The starting design was an antibody Fv modelled against the bacterial protein ArsD, the arsenical resistance operon trans-acting repressor.

Target sequence: MTELTVFDPPQCCSTGVCGPSVDPKLSKLAADLDWVKKQGVSVIRYNLSQQPGAFVENATVKDILQRRGEDALPVFLVDGEVMSQGSYPDRQALAAWVGIKAESADTESAGGCGGNDQSPGSGCC

Starting design: VH: QVQLVQSGAEVKKPGASVKVSCKGSGYTFTDHNYHWVRQAPGQRLEWIGEINPKNGNTKYNQKFKGRVTLTVDISASTAYMELSSLRSEDTAVYYCARSTKNPSDYRPIDIWGQGTLVTVSS VL: DVVMTQSPLSLPVTPGEPASISCRSSQSLQLLPWINFLNWYLQKPGQSPQLLIYGASNRASGVPDRFSGSGSGTDFTLKISRVEAEDVGVYYCMQNLDSPYTFGQGTKVEIK

The predicted pose of the binder on its target:
Amino acid sequence: MTELTVFDPPQCCSTGVCGPSVDPKLSKLAADLDWVKKQGVSVIRYNLSQQPGAFVENATVKDILQRRGEDALPVFLVDGEVMSQGSYPDRQALAAWVGIKAESADTESAGGCGGNDQSPGSGCC
Amino acid sequence: QVQLVQSGAEVKKPGASVKVSCKGSGYTFTDHNYHWVRQAPGQRLEWIGEINPKNGNTKYNQKFKGRVTLTVDISASTAYMELSSLRSEDTAVYYCARSTKNPSDYRPIDIWGQGTLVTVSS
Amino acid sequence: DVVMTQSPLSLPVTPGEPASISCRSSQSLQLLPWINFLNWYLQKPGQSPQLLIYGASNRASGVPDRFSGSGSGTDFTLKISRVEAEDVGVYYCMQNLDSPYTFGQGTKVEIK
């Protein structure tokens, strides 16, 4: 089973709702990770403030943090291999890393829009 | 209830080996990593190494690399430390201890065994 | 190796009085300013070490609230608000950020 592990910065963002306001990028990531999980991928998230031990236990993540500090977060690993650090991937990146198709997710959302042959960012299949 | 119980004191000659056992009880043995720490008379505590019982991965203090071997027997809920090529300066109390794998902790070493005195004398 | 330096090394106290022990590390123990991998142990006479404080400021289970830890980066402090007779022993700071994990020299607290 493919395992996607996410090492989040200190804010509480596993649901995309933290404090009095919601960052749309974090809300979208939470939904995309839930979608990845529903595709049969093991998804584990650690937050540095809530699970600091996980960040020290993973030697790769610890080394990244010691060199780059908080700017290295979030860190995404698939089966222990680093896929990205310091940025938030979109659903298509997540799907590519774990070997599934993002188009099936767009179709399941039923959010069709005009053909996307030339219109990036519309979210259409 | 939760405890680590170590094997008894040992007297050894220089050049020999010693193997100390550490049996855990009152908890799930594989939920923790196991550490060995020694304390020579009048000196500070000195970390020897750590073993993860699920995968056998070890970390050693380089001071002891080549002379120390950490192992576990999961079925017996027991960790072992073997130290070879003993010298008089290896005379110390040797402790086993555990650290939690709980990701919501700083993974501290929380429970210690009673210690095993190893005396190396000619 | 990360060198841990405690002061004082000997601390005679009167019961009921406060006590304070300093620990300094040769390298930062933080991942973030409020996330530090510094621990405090008490080794009572004839006993194994017992965990008092982890993560610089978190009391271990069963540890009385007269014990508190503070500090970040390279400077840490353990405070005992009112020393009791049962608090005698040797106190050690210990870092578990980088292998090998290392201990301070110890601070012997005793009743004067």

Every structure and effect on binding described here came from computation, not experiment. Numbering runs sequentially along each chain. Binder residues are marked heavy or light, and unmarked residues belong to the target.

Heavy CDR-H3 lay against Y46, Q51, P52 and E57 and made a backbone hydrogen bond with G53. Light CDR-L1 spread hydrophobic side chains over P10, L48, P52, V56, L65 and E70, while light CDR-L3 made polar contacts with K62 and Q66. Each mutant was compared with the best design up to that point, the parent sequence.

The first mutant, heavy Y106T + light L32D, replaced a tyrosine resting on P52 and a leucine touching P10, L48 and E70. It was computed to be neutral and was not kept. The threonine only grazed P52, and the aspartate held on to L48 but put negative charge near E70. A new backbone hydrogen bond between heavy P103 and G53 may have compensated.

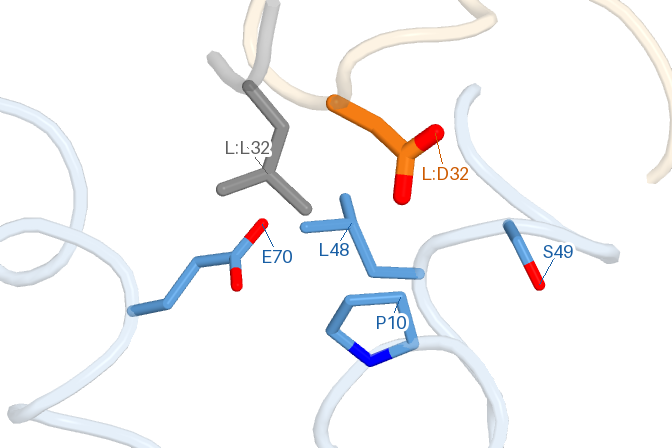
Light L32D is shown near P10, L48, S49 and E70, with the old side chain gray, the new one orange and target residues blue. The close-ups each come from a single predicted structure, whose polar contacts are dashed; only those that persist from model to model count as bonds in the text.

In light L97F + light Y101R, the original leucine had offered only a backbone hydrogen bond to K62, and the tyrosine had no stable contact. The pair was computed to be strongly favorable and became the parent sequence. The phenylalanine kept that bond and packed against V56, K62 and Q66, whereas the arginine just brushed E57. The ring's broad nonpolar face plausibly helped, although neither swap was tested alone.

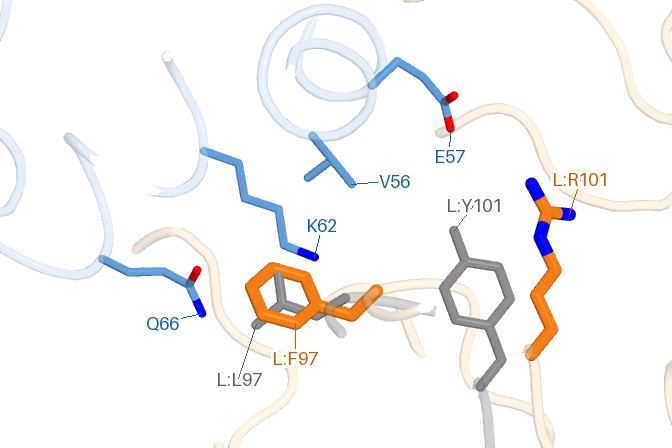
Light L97F + light Y101R are shown with V56, E57, K62 and Q66.

Light F37M + light D98G changed a ring covering P52, G53 and V56 and an aspartate salt-bridged to K62. This mutant was computed to be unfavorable. Methionine retained only V56 and glycine could not pair with the lysine, so either loss could have been responsible.

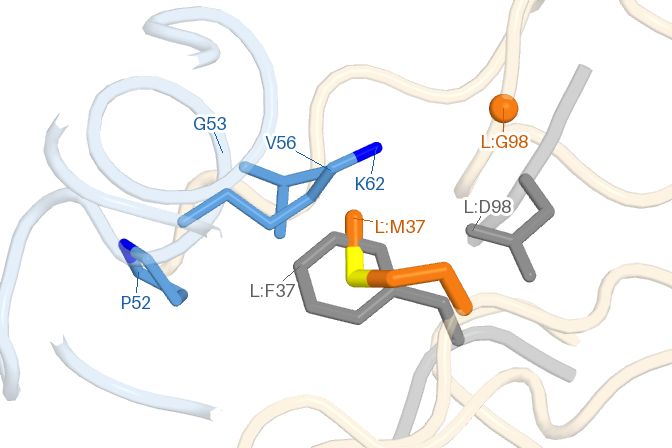
Light F37M + light D98G are shown with P52, G53, V56 and K62.

Heavy Y106R + light F37L exchanged two aromatic residues that both touched P52. The result was computed to be strongly unfavorable. No reliable binding pose emerged, so the new contacts could not be read.

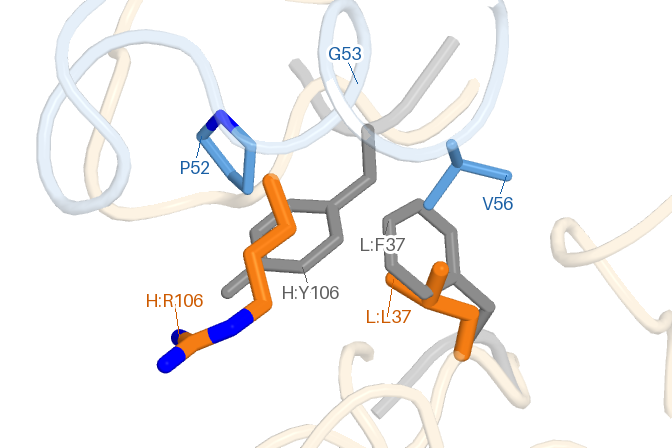
Heavy Y106R + light F37L appear beside P52, G53 and V56.

Heavy Y106G + light F37L altered the same two rings around P52. It too was computed to be strongly unfavorable, and again the binder could not be placed with confidence. Since arginine and glycine fared alike, the shared leucine or the loss of both rings was the likelier cause.

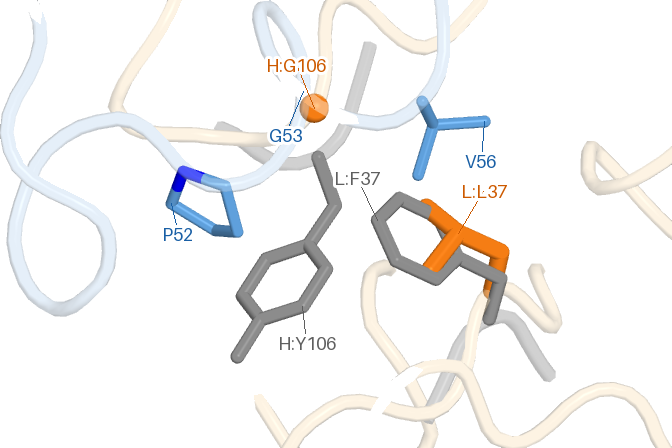
Heavy Y106G + light F37L appear beside P52, G53 and V56.

Heavy P103R + light F97R replaced a proline on Q51 and the ring lying across V56, K62 and Q66. The effect was computed to be strongly unfavorable. The heavy arginine found no lasting partner, and the light one kept the backbone bond to K62 but lost the packing. Its positive charge beside that lysine probably added to the cost.

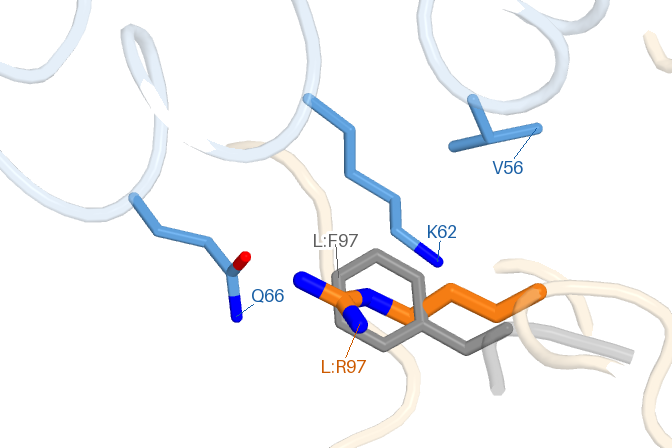
Light F97R is shown with V56, K62 and Q66.

In heavy N102P + light L32V, the asparagine had made no consistent contact, and the leucine had touched L48, G69 and E70. The combination was computed to be favorable and was carried forward as the parent sequence. Valine kept L48 and E70, and nearby light W34 gained packing on P10, L48 and S49. The smaller side chain may have let the tryptophan settle, or the proline, itself away from the target, may have stiffened its loop.

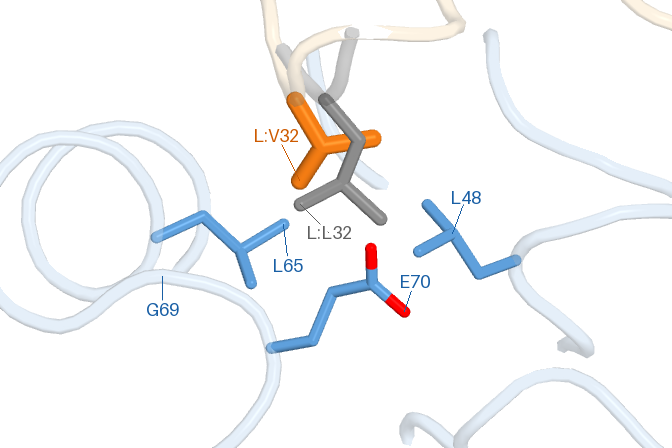
Light L32V is shown with L48, L65, G69 and E70.

Heavy R107K + light I35L changed an arginine lying on G53 and E57 and an isoleucine on L48 and P52. These swaps were computed to be neutral, so the parent sequence stayed. Both new residues preserved the packing, as their similar chemistry would suggest, and the lysine's salt bridge to E57 brought no evident net gain.

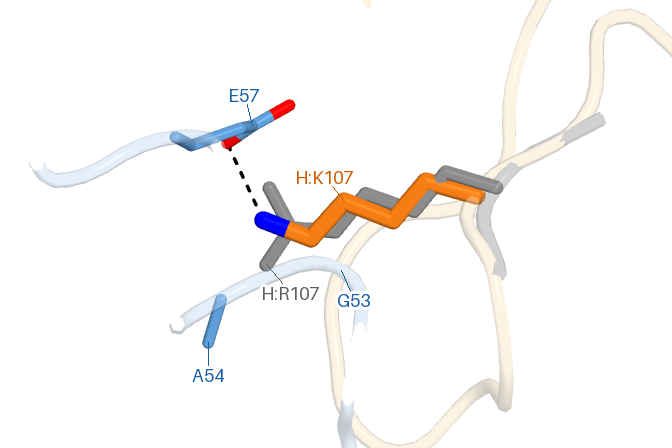
Heavy R107K appears beside G53, A54 and E57.

Heavy D105Q + light F37L replaced an aspartate whose backbone bonded to G53 and the ring over P52, G53 and V56. The mutant was computed to be strongly unfavorable. Glutamine kept the bond and added packing on Q50 and P52, but leucine reached only V56, which light F97 no longer touched. As in the other mutants carrying light F37L, the missing ring was the likely problem.

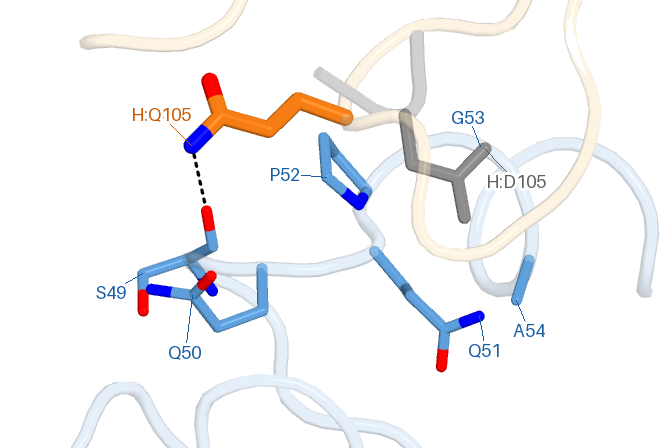
Heavy D105Q is shown along the target stretch from S49 to A54.

In heavy P103T + light R101H, the proline had only skimmed Q50, while the arginine by now formed a salt bridge with E57. The change was computed to be neutral and was not adopted. Threonine stayed at the margin near Q50 and Q51, and histidine lost the bridge, suggesting that this charge pair contributed little.

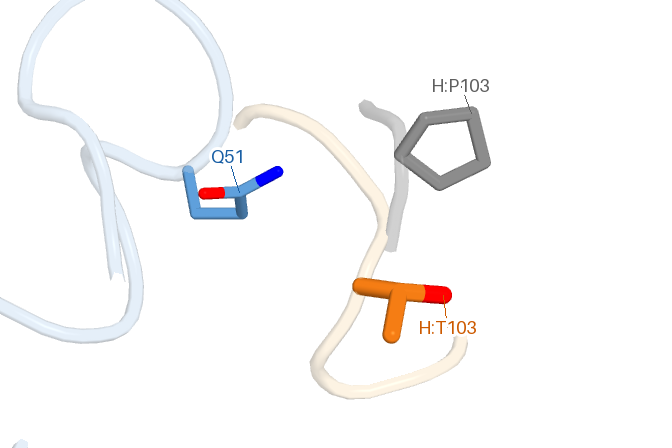
Heavy P103T is shown near Q51, with the old binder laid onto the new pose.

Heavy P103S + light F37H changed the same marginal proline and the phenylalanine on P52, G53 and V56. Together they were computed to be strongly unfavorable. Serine remained peripheral, histidine kept P52 and V56 but not G53, and heavy K59 lost its salt bridge to E57. A smaller, more polar ring seemed a poor match for this nonpolar patch.

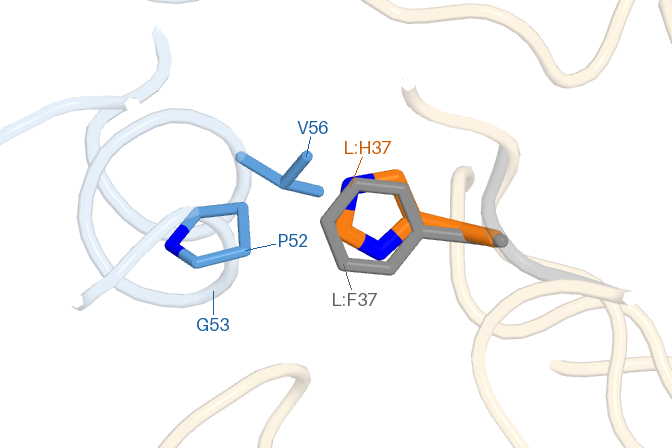
Light F37H is shown with P52, G53 and V56.

Heavy R107V + light R101H replaced two arginines, the first against G53 and E57 and the second salt-bridged to E57. The outcome was computed to be neutral, leaving the parent sequence in place. Valine scarcely reached G53 and histidine had no stable contact, so neither arginine appeared essential.

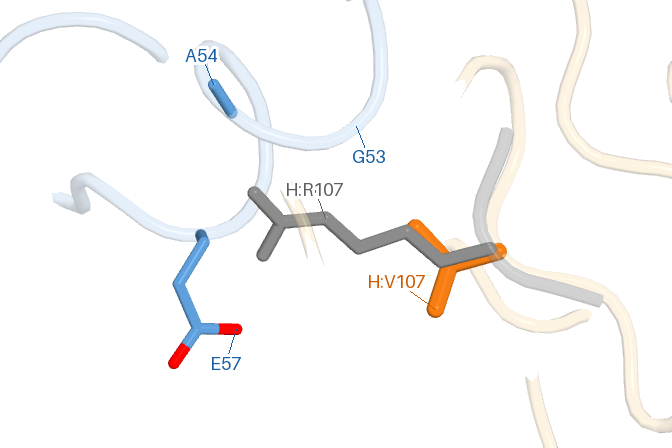
Heavy R107V appears beside G53, A54 and E57.

Heavy Y106F + light F37Y removed a hydroxyl from the ring on P52 and added one to the ring on P52, G53 and V56. This was computed to be strongly unfavorable. The new tyrosine hydrogen-bonded to the P52 backbone but packed only on V56, the new phenylalanine lost contact, and light W34 left P10, L48 and S49. Accommodating the added hydroxyl may have shifted the interface.

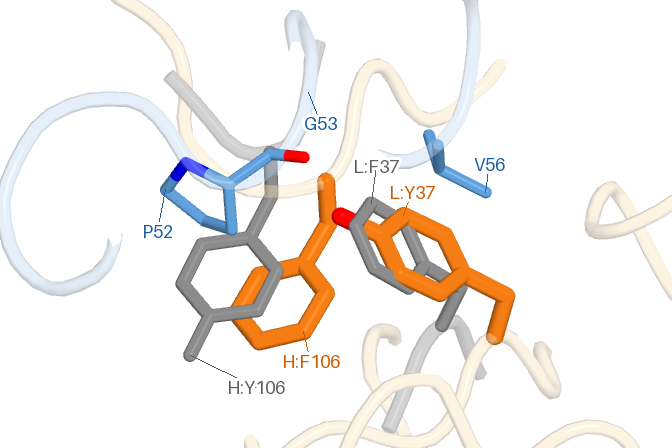
Heavy Y106F + light F37Y are shown with P52, G53 and V56.

In heavy S99T + light W34G, the serine had no regular partner, whereas the tryptophan had covered P10, L48, S49 and E70 and hydrogen-bonded to E70. The pair was computed to be neutral and was not kept. Neither new residue engaged the target, and the contacts did not explain why so much packing was dispensable. This weakened the idea that light W34 accounted for the earlier gain.

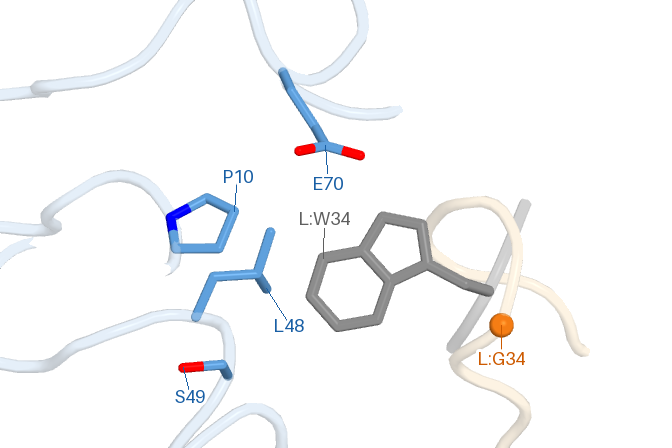
Light W34G is shown with P10, L48, S49 and E70.

Heavy D105T + light Q30Y changed the aspartate bonded to G53 and a glutamine grazing Q66. The mutant was computed to be neutral, and the parent sequence stood. Threonine kept the bond, as expected of a backbone interaction, and tyrosine made no firm contact. Extra packing by heavy P103 and heavy R107 accompanied losses at light W34.

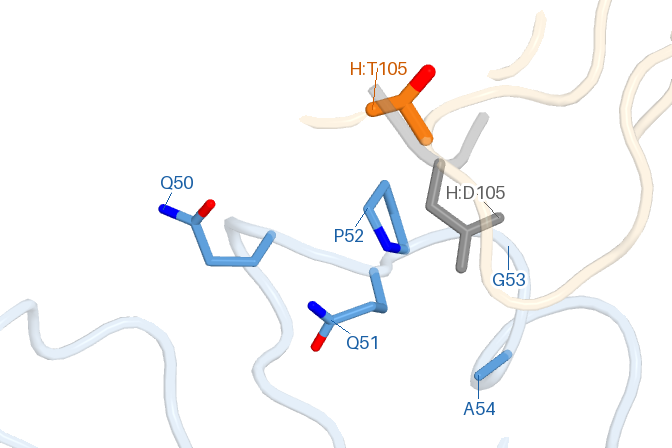
Heavy D105T is shown along the target stretch from Q50 to A54.

Heavy D105L + light F97E replaced that same aspartate at G53 and the ring on V56, K62 and Q66. It was computed to be unfavorable. Leucine kept the backbone bond and added Q50 and P52, while glutamate gained a salt bridge to K62 and a hydrogen bond to Q66. These apparently did not repay the ring's lost packing, along with that of heavy Y106 on P52, light L31 on V56 and light F37 on G53.

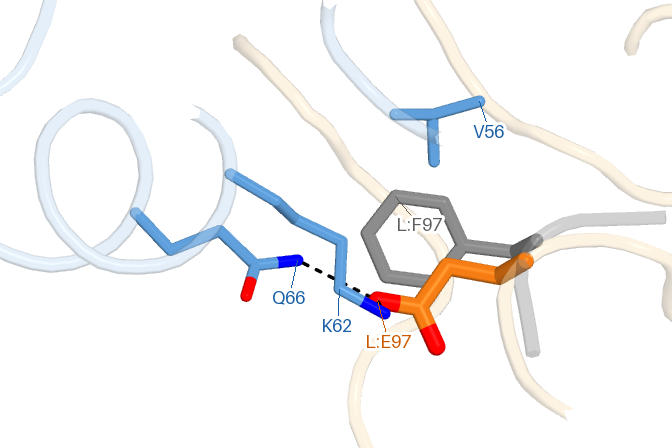
Light F97E is shown with V56, K62 and Q66.

The best design overall carried heavy N102P + light L32V + light L97F + light Y101R. It was computed to be strongly favorable relative to the start, with moderate confidence in the predicted interface.

Final design: VH: QVQLVQSGAEVKKPGASVKVSCKGSGYTFTDHNYHWVRQAPGQRLEWIGEINPKNGNTKYNQKFKGRVTLTVDISASTAYMELSSLRSEDTAVYYCARSTKPPSDYRPIDIWGQGTLVTVSS VL: DVVMTQSPLSLPVTPGEPASISCRSSQSLQLVPWINFLNWYLQKPGQSPQLLIYGASNRASGVPDRFSGSGSGTDFTLKISRVEAEDVGVYYCMQNFDSPRTFGQGTKVEIK

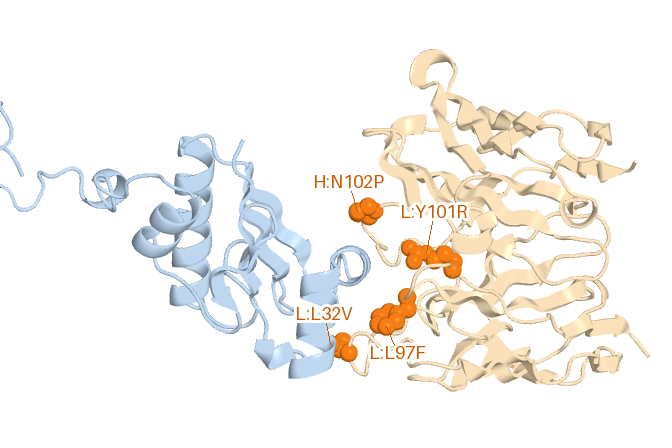
The whole final complex is shown with the target pale blue, the binder pale orange and the side chains that differ from the start as orange spheres.

The predictions favored phenylalanine at light 37, over P52, G53 and V56, and at light 97, across V56, K62 and Q66. Every mutant that replaced either ring was unfavorable, though each also carried a second swap. Valine at light 32 and proline at heavy 102 were favored as a pair. Backbone hydrogen bonds from heavy 105 to G53 and from light 97 to K62 persisted through varied side chains, and the acid at light 98 may be worth keeping opposite K62. Light W34 and the arginines near E57 were replaceable.

The choices to avoid were aliphatic or more polar residues at light 37 and charge at light 97, especially positive charge beside K62. In these models the target favored aromatic packing around P52 and V56, and added hydrogen bonds or salt bridges did not make up for losing it.